User: My target is Rex, a redox-sensing transcriptional repressor from an Actinomycetes bacterium, and my binder is a nanobody.

Target sequence: MPAGRRLVPAATAGRLPVYHRVLTELLDRGVESVSSQELAELSGSNPAKLRKDLSHLGSFGTRGVGYSVEYLHFHISRELGIARELPVVIVGAGNLGQALAGYTAAMGRGVVVLGVFDADRSVVGSTVAGHTVKALSSLPRALKGKDGVVGVIATPAEAAQAVADRLVACGVSGLLNFASGVLTVPADVEVRSIDVGLELRVLAFHSHHRSSNNAVSRHGDAEAVDAEAVPAATHEEIA

Starting nanobody: DVQLQASGGGSVQAGGSLRLSCVASQNIYNFYLMGWYRQVPGSQRERVALIYGRRTTYAGSVEGRFTISRDNAKNSIYLQMNNLKPEDSAVYYCRALFDEFYWGQGTQVTVSS

The predicted pose of the binder on its target:
Amino acid sequence: MPAGRRLVPAATAGRLPVYHRVLTELLDRGVESVSSQELAELSGSNPAKLRKDLSHLGSFGTRGVGYSVEYLHFHISRELGIARELPVVIVGAGNLGQALAGYTAAMGRGVVVLGVFDADRSVVGSTVAGHTVKALSSLPRALKGKDGVVGVIATPAEAAQAVADRLVACGVSGLLNFASGVLTVPADVEVRSIDVGLELRVLAFHSHHRSSNNAVSRHGDAEAVDAEAVPAATHEEIA
Amino acid sequence: DVQLQASGGGSVQAGGSLRLSCVASQNIYNFYLMGWYRQVPGSQRERVALIYGRRTTYAGSVEGRFTISRDNAKNSIYLQMNNLKPEDSAVYYCRALFDEFYWGQGTQVTVSS
């Protein structure tokens, strides 16, 4: 449900997380329906305010019956941007792949790991974060009929291009690459690269440059060092 | 359209076990939640188990005996039913919420004393 066509008032938006938490607890208890009176009491609100808040999201209640807990929880989750999970596959079952699979498992909602794959037959069959590691050759079968899957590349650098090619051949159009080096992919494939070593070297450069500027300024003998305008650090925005 | 196919029902003696399967026609990672319901003739359907995200919930009458699980790779959810009792006899249905609610066809479970 698109939220942008009907702007939700700021006060309403601020209360949605509370409603969501209460509804999650009701779901966990197996409650199927809840009245506006009960939901408001559990949320620290009143029925009129709650009904007005929910009217900004759509029409959910049935007069005399109340709200379906499942349905309301779903629509609030969509408004908060947390209803959709991103399917991923992880290629590379080494230390990095295991850490990534474990991290996504701990996140709860937002990302779902469809499988962990490796070309090394000696690790196939082992368990990583609740997933049995599969042979890389099984990737086409695992991805058959699945849309919107992101491929995570957690292999050594020398294997990364071949893995990317396999993922693209399976219809993957989004890659998150943790291996060093540049991937060559078709124009319609989006690649995001995470190079930890490069980022550390960038931080070291900025620390060194700041120290040099401070030393020059402190001594009052400033050389005309034109500190190039470094664009504001690119900050990963929450999707 | 979403189609759900439940299977695995059958007859079993009290104390026995059955495992129900529900296969979806679409990728279940797109579904907000899935679950199992059951119905005895003349009664309303009642929720037995629900799975959403990494959370599960159960009706009090089956807690500790039934386990719901999900396998995204197989587009399936399962209901492992242990220590079955005659009162568990019912038609079992799977259900999913994608953009609206969808129901599967039922599978009969019969537990004889």

Where does it sit?

Reply: It covers a helical face of Rex bearing L27, D28, E70, Y71, H73 and F74, and reaches loops around A83 and K146. Numbering runs sequentially along each chain, not by an antibody scheme. All structures and outcomes here are computed, with no binding measured. Each variant is compared with the template, the best design so far.

User: Is Y52→F in CDR2 likely to harm binding?

Reply: Yes, likely harmful. The binder's Y52 rests on Rex L27 and hydrogen-bonds to the side chain and backbone of D28. Phenylalanine keeps L27 and touches H73 but loses those bonds, suggesting that the hydroxyl helps here.

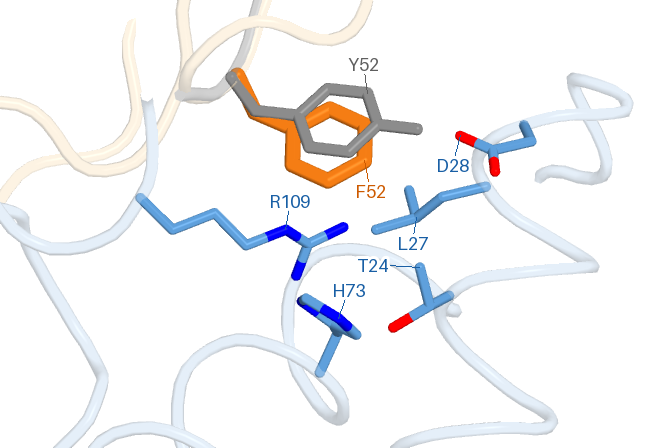
Y52→F near Rex L27, D28 and H73, with the old side chain gray, the new one orange and target residues blue. These views use one predicted model apiece and draw its polar contacts as dashes; the description keeps to bonds found in a majority of the models.

User: How does T57→V, also in CDR2, fare against the template?

Reply: It is predicted to fare better and becomes the template. Threonine lies against Rex D28 and hydrogen-bonds to its backbone; valine, similar in shape but nonpolar, keeps only the packing. The binder also loses hydrogen bonds from Y37 to Rex E70 and from Y52 to the D28 backbone, so the contacts do not explain the gain.

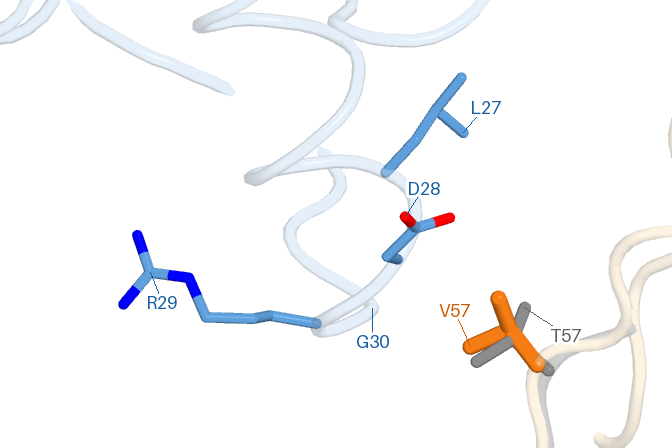
T57→V beside Rex L27, D28, R29 and G30.

User: Does Y29→M in CDR1 make the binder stickier?

Reply: No, it is predicted to be about equally sticky, and the template stands. The tyrosine lies on Rex P87 and L114 and bonds to the D147 backbone, while methionine finds no lasting contact. This patch apparently contributes little in this template.

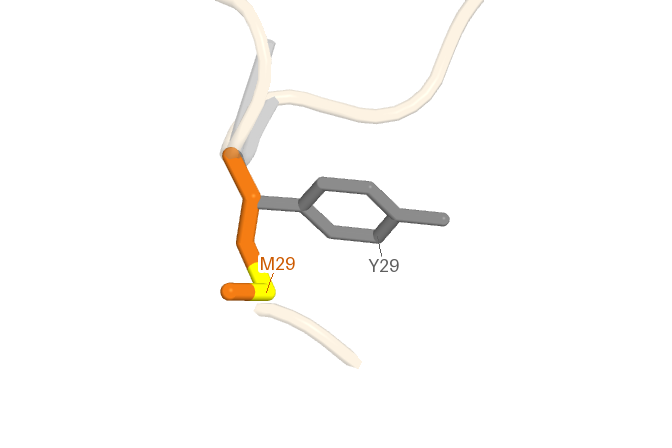
Y29→M with the old binder overlaid on the new pose and no target residue close enough to draw.

User: Should the Y32→R variant, in CDR1, bind worse than the template?

Reply: Yes, it should bind far worse. The binder's Y32 hydrogen-bonds to Rex H73 and S77 and nestles against F74, A83 and R109. Arginine retains F74 and A83 and reaches the I82 backbone, but loses the rest. New bonds from the binder's N27 and Y29 to Rex D147, and from Y29 to the E85 backbone, do not compensate. A flexible, charged chain may replace the ring poorly.

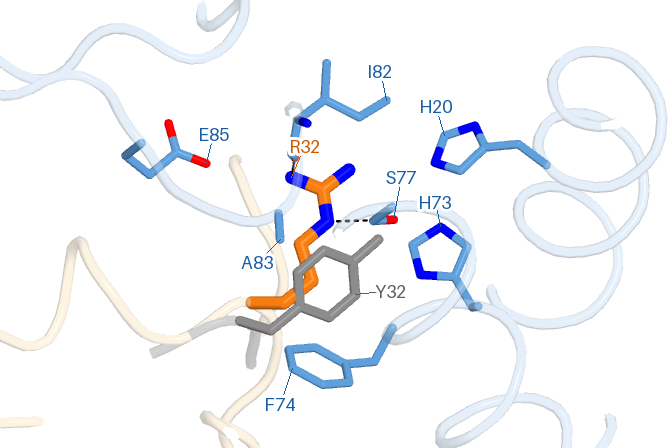
Y32→R among Rex H73, F74, S77, I82 and A83.

User: Say what Y52→D does to the interaction.

Reply: It is predicted to loosen it greatly, leaving no reliable pose from which to read contacts. The template's Y52 touches Rex L27 and bonds to D28. Aspartate would remove the ring and put a negative charge near that acidic residue, a plausible cause.

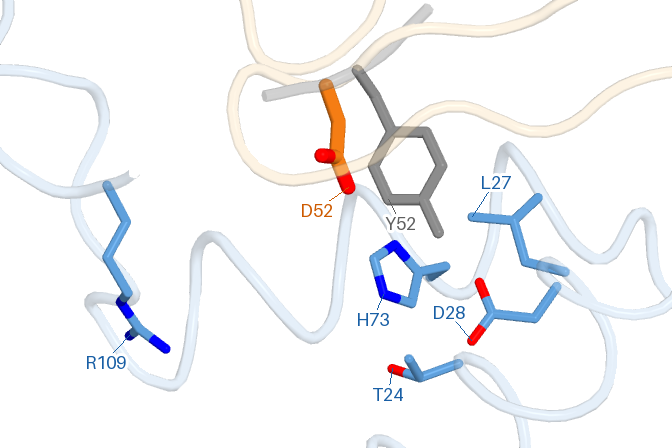
Y52→D near Rex T24, L27 and D28.

User: Does binding survive Y52→V intact?

Reply: No, it weakens sharply in the prediction. Valine still touches Rex L27 but cannot bond to D28, and the binder's R55 loses its packing on D28 too. With phenylalanine and aspartate also falling short, the position seems to favor both tyrosine's bulk and its hydroxyl.

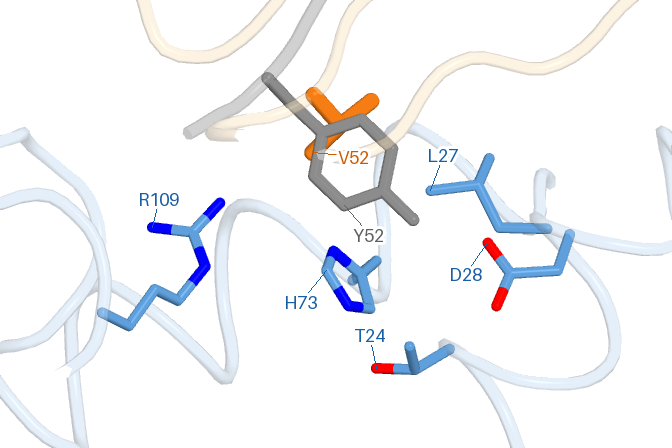
Y52→V near Rex L27, D28 and H73.

User: Is F101→H in CDR3 likely to be harmful?

Reply: Yes, likely harmful. The phenylalanine lies against Rex E70 and Y71, whereas histidine touches only Y71. Farther off, the binder's Y32 loses its bond to Rex S77. A larger, less polar ring may cover this spot better.

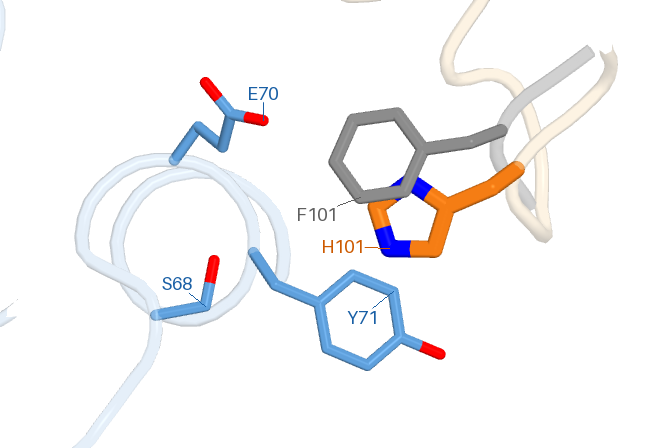
F101→H beside Rex S68, E70 and Y71.

User: How does Y32→E compare with the template?

Reply: It is predicted to fare far worse, with no dependable placement on the target. Glutamate has no ring to lay against Rex H73 and F74, and holding a charge beside F74 and A83 is probably costly.

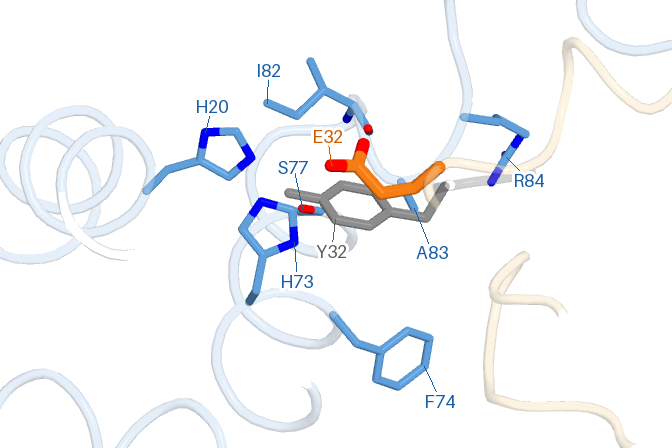
Y32→E near Rex H73, F74, S77 and A83.

User: Does G53→R in CDR2 make the binder stickier?

Reply: No, about equally sticky in the prediction, so glycine stays. It only grazes Rex E85 and R109. Arginine leans on E85 and bonds to the I82 backbone, and the binder's R54 gains a salt bridge to E85. Losses elsewhere, including the binder's Y32 contact with Rex R109, may offset this.

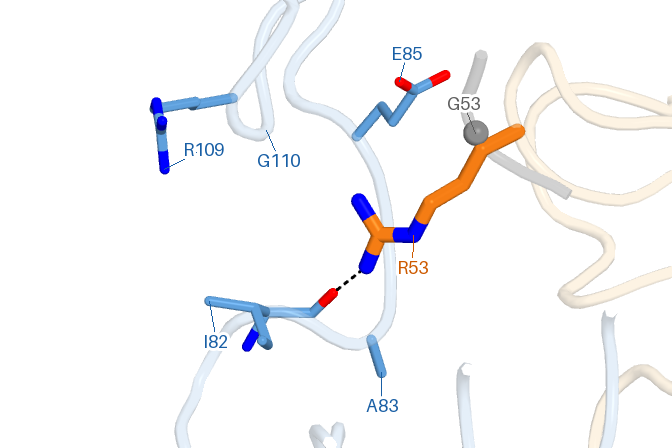
G53→R near Rex I82, E85 and R109.

User: Should the G53→S variant bind worse?

Reply: No, it should bind about the same. Unlike glycine, serine settles against Rex R109 and hydrogen-bonds to its backbone, while the binder's N27 loses a bond to Rex K146. A small polar group seems to fit without adding much.

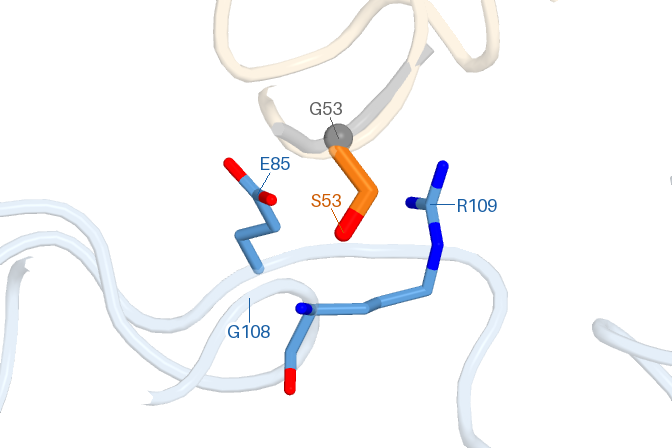
G53→S beside Rex E85, G108 and R109.

User: What does Y32→I do to the interaction?

Reply: It is expected to loosen it severely, and no trustworthy pose emerges. Isoleucine is hydrophobic, but it is branched rather than flat and cannot make tyrosine's bonds to Rex H73 and S77. Nonpolar bulk alone appears insufficient.

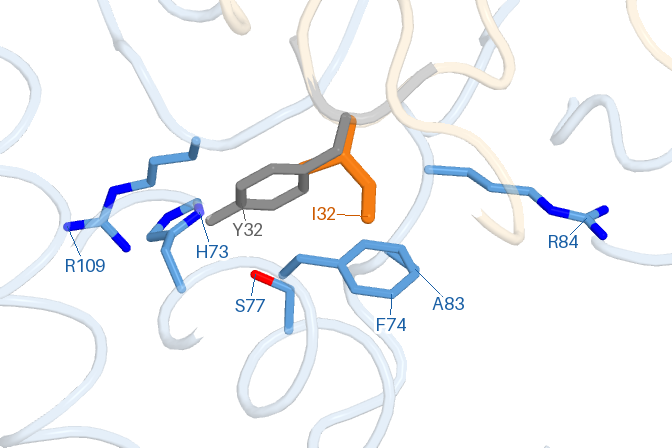
Y32→I among Rex H73, F74, S77 and A83.

User: Does binding survive G53→N intact?

Reply: Yes, it is predicted to stay about level, and the template is unchanged. Like glycine, asparagine merely brushes Rex R109. The binder's R54 slips off Rex A105 at no evident cost.

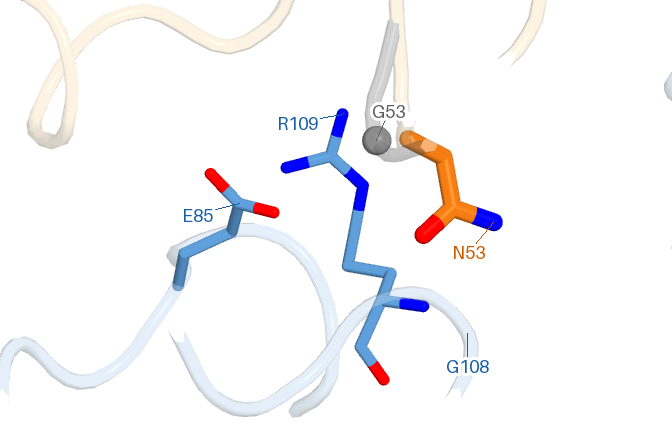
G53→N near Rex E85, G108 and R109.

User: Is G53→V likely to harm binding?

Reply: Yes, likely harmful. Valine presses on Rex R109 where glycine hardly reached, and the binder's Y32 loses that residue. The neutral arginine variant lost that contact too, so it is not a sufficient explanation. Valine's branching next to the backbone may suit this loop less than glycine, serine, asparagine or arginine.

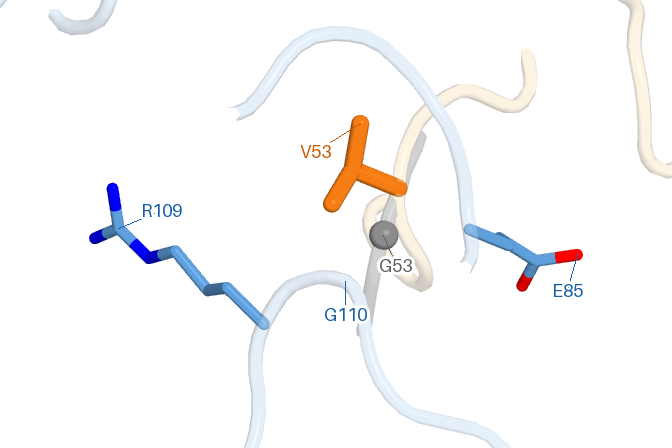
G53→V beside Rex E85, R109 and G110.

User: How does N30→D in CDR1 fare?

Reply: About equally in the prediction, so it is not carried forward. The asparagine only skims Rex R84. Aspartate forms a salt bridge with it but also sits near the negative Rex D147, so attraction and repulsion may cancel.

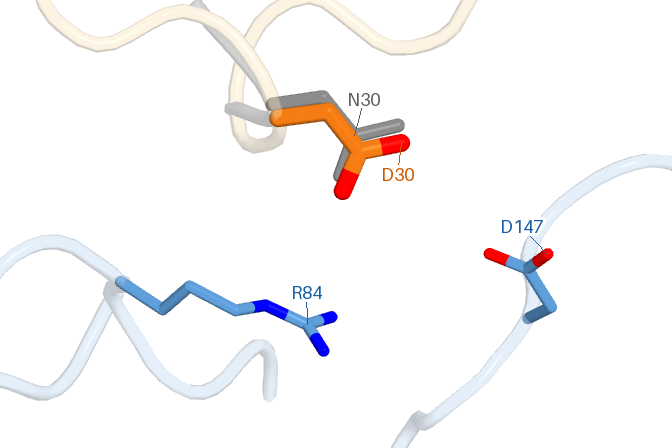
N30→D near Rex R84 and D147.

User: Does Y32→H make the binder stickier?

Reply: Yes, it is predicted to be much stickier, and it becomes the template. Histidine keeps a hydrogen bond to Rex H73 and the packing on F74 and A83. It gives up S77 and R109 but adds a bond to the A83 backbone.

The binder's N27 and Y29 gain bonds to Rex D147, and Y29 to the E85 backbone, but they did so with arginine too, so those alone cannot explain the gain. Tyrosine and histidine share a flat ring able to bond to H73, and the smaller one may fit more closely.

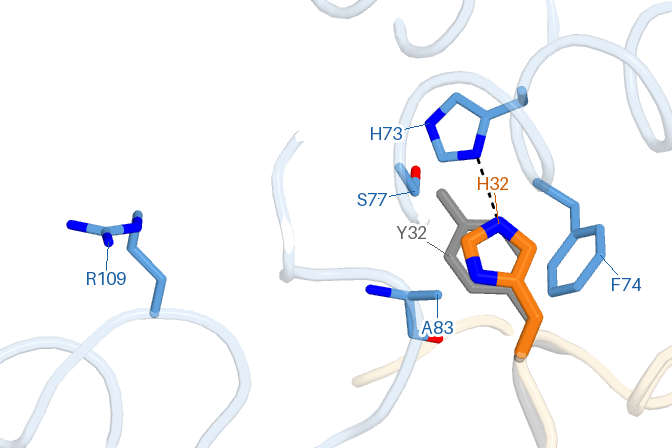
Y32→H among Rex H73, F74, S77, A83 and R109.

User: Which design is best overall?

Reply: The one carrying T57→V and Y32→H. It is predicted to bind far better than the start, with a confidently modelled interface.

Final sequence: DVQLQASGGGSVQAGGSLRLSCVASQNIYNFHLMGWYRQVPGSQRERVALIYGRRTVYAGSVEGRFTISRDNAKNSIYLQMNNLKPEDSAVYYCRALFDEFYWGQGTQVTVSS

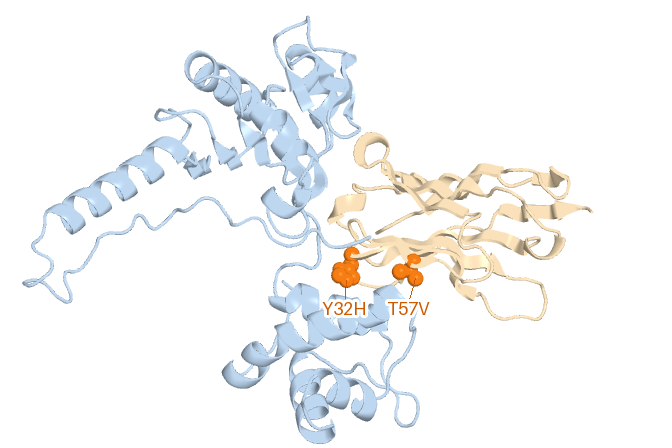
The final complex, with Rex pale blue, the nanobody pale orange and the side chains that differ from the start as orange spheres.

User: What does this target want from a binder?

Reply: The predictions favor a flat, hydrogen-bonding ring at binder position 32, against Rex H73, F74 and A83, with histidine ahead of tyrosine. They favor tyrosine at binder position 52, although in the final model it rests on H73 and no longer bonds to D28. Valine is preferred to threonine at 57, beside Rex D28, and phenylalanine to histidine at 101, against Rex Y71.

The final model also has salt bridges from the binder's R47 and R95 to Rex E70, and from its R55 to Rex D28, though no mutation tests them. Binder positions 29, 30 and 53 look more tolerant, and added contacts at 30 and 53 bring no predicted gain. The predictions argue against arginine, glutamate or isoleucine at 32, against trading Y52 for phenylalanine or especially aspartate or valine, and against valine at 53.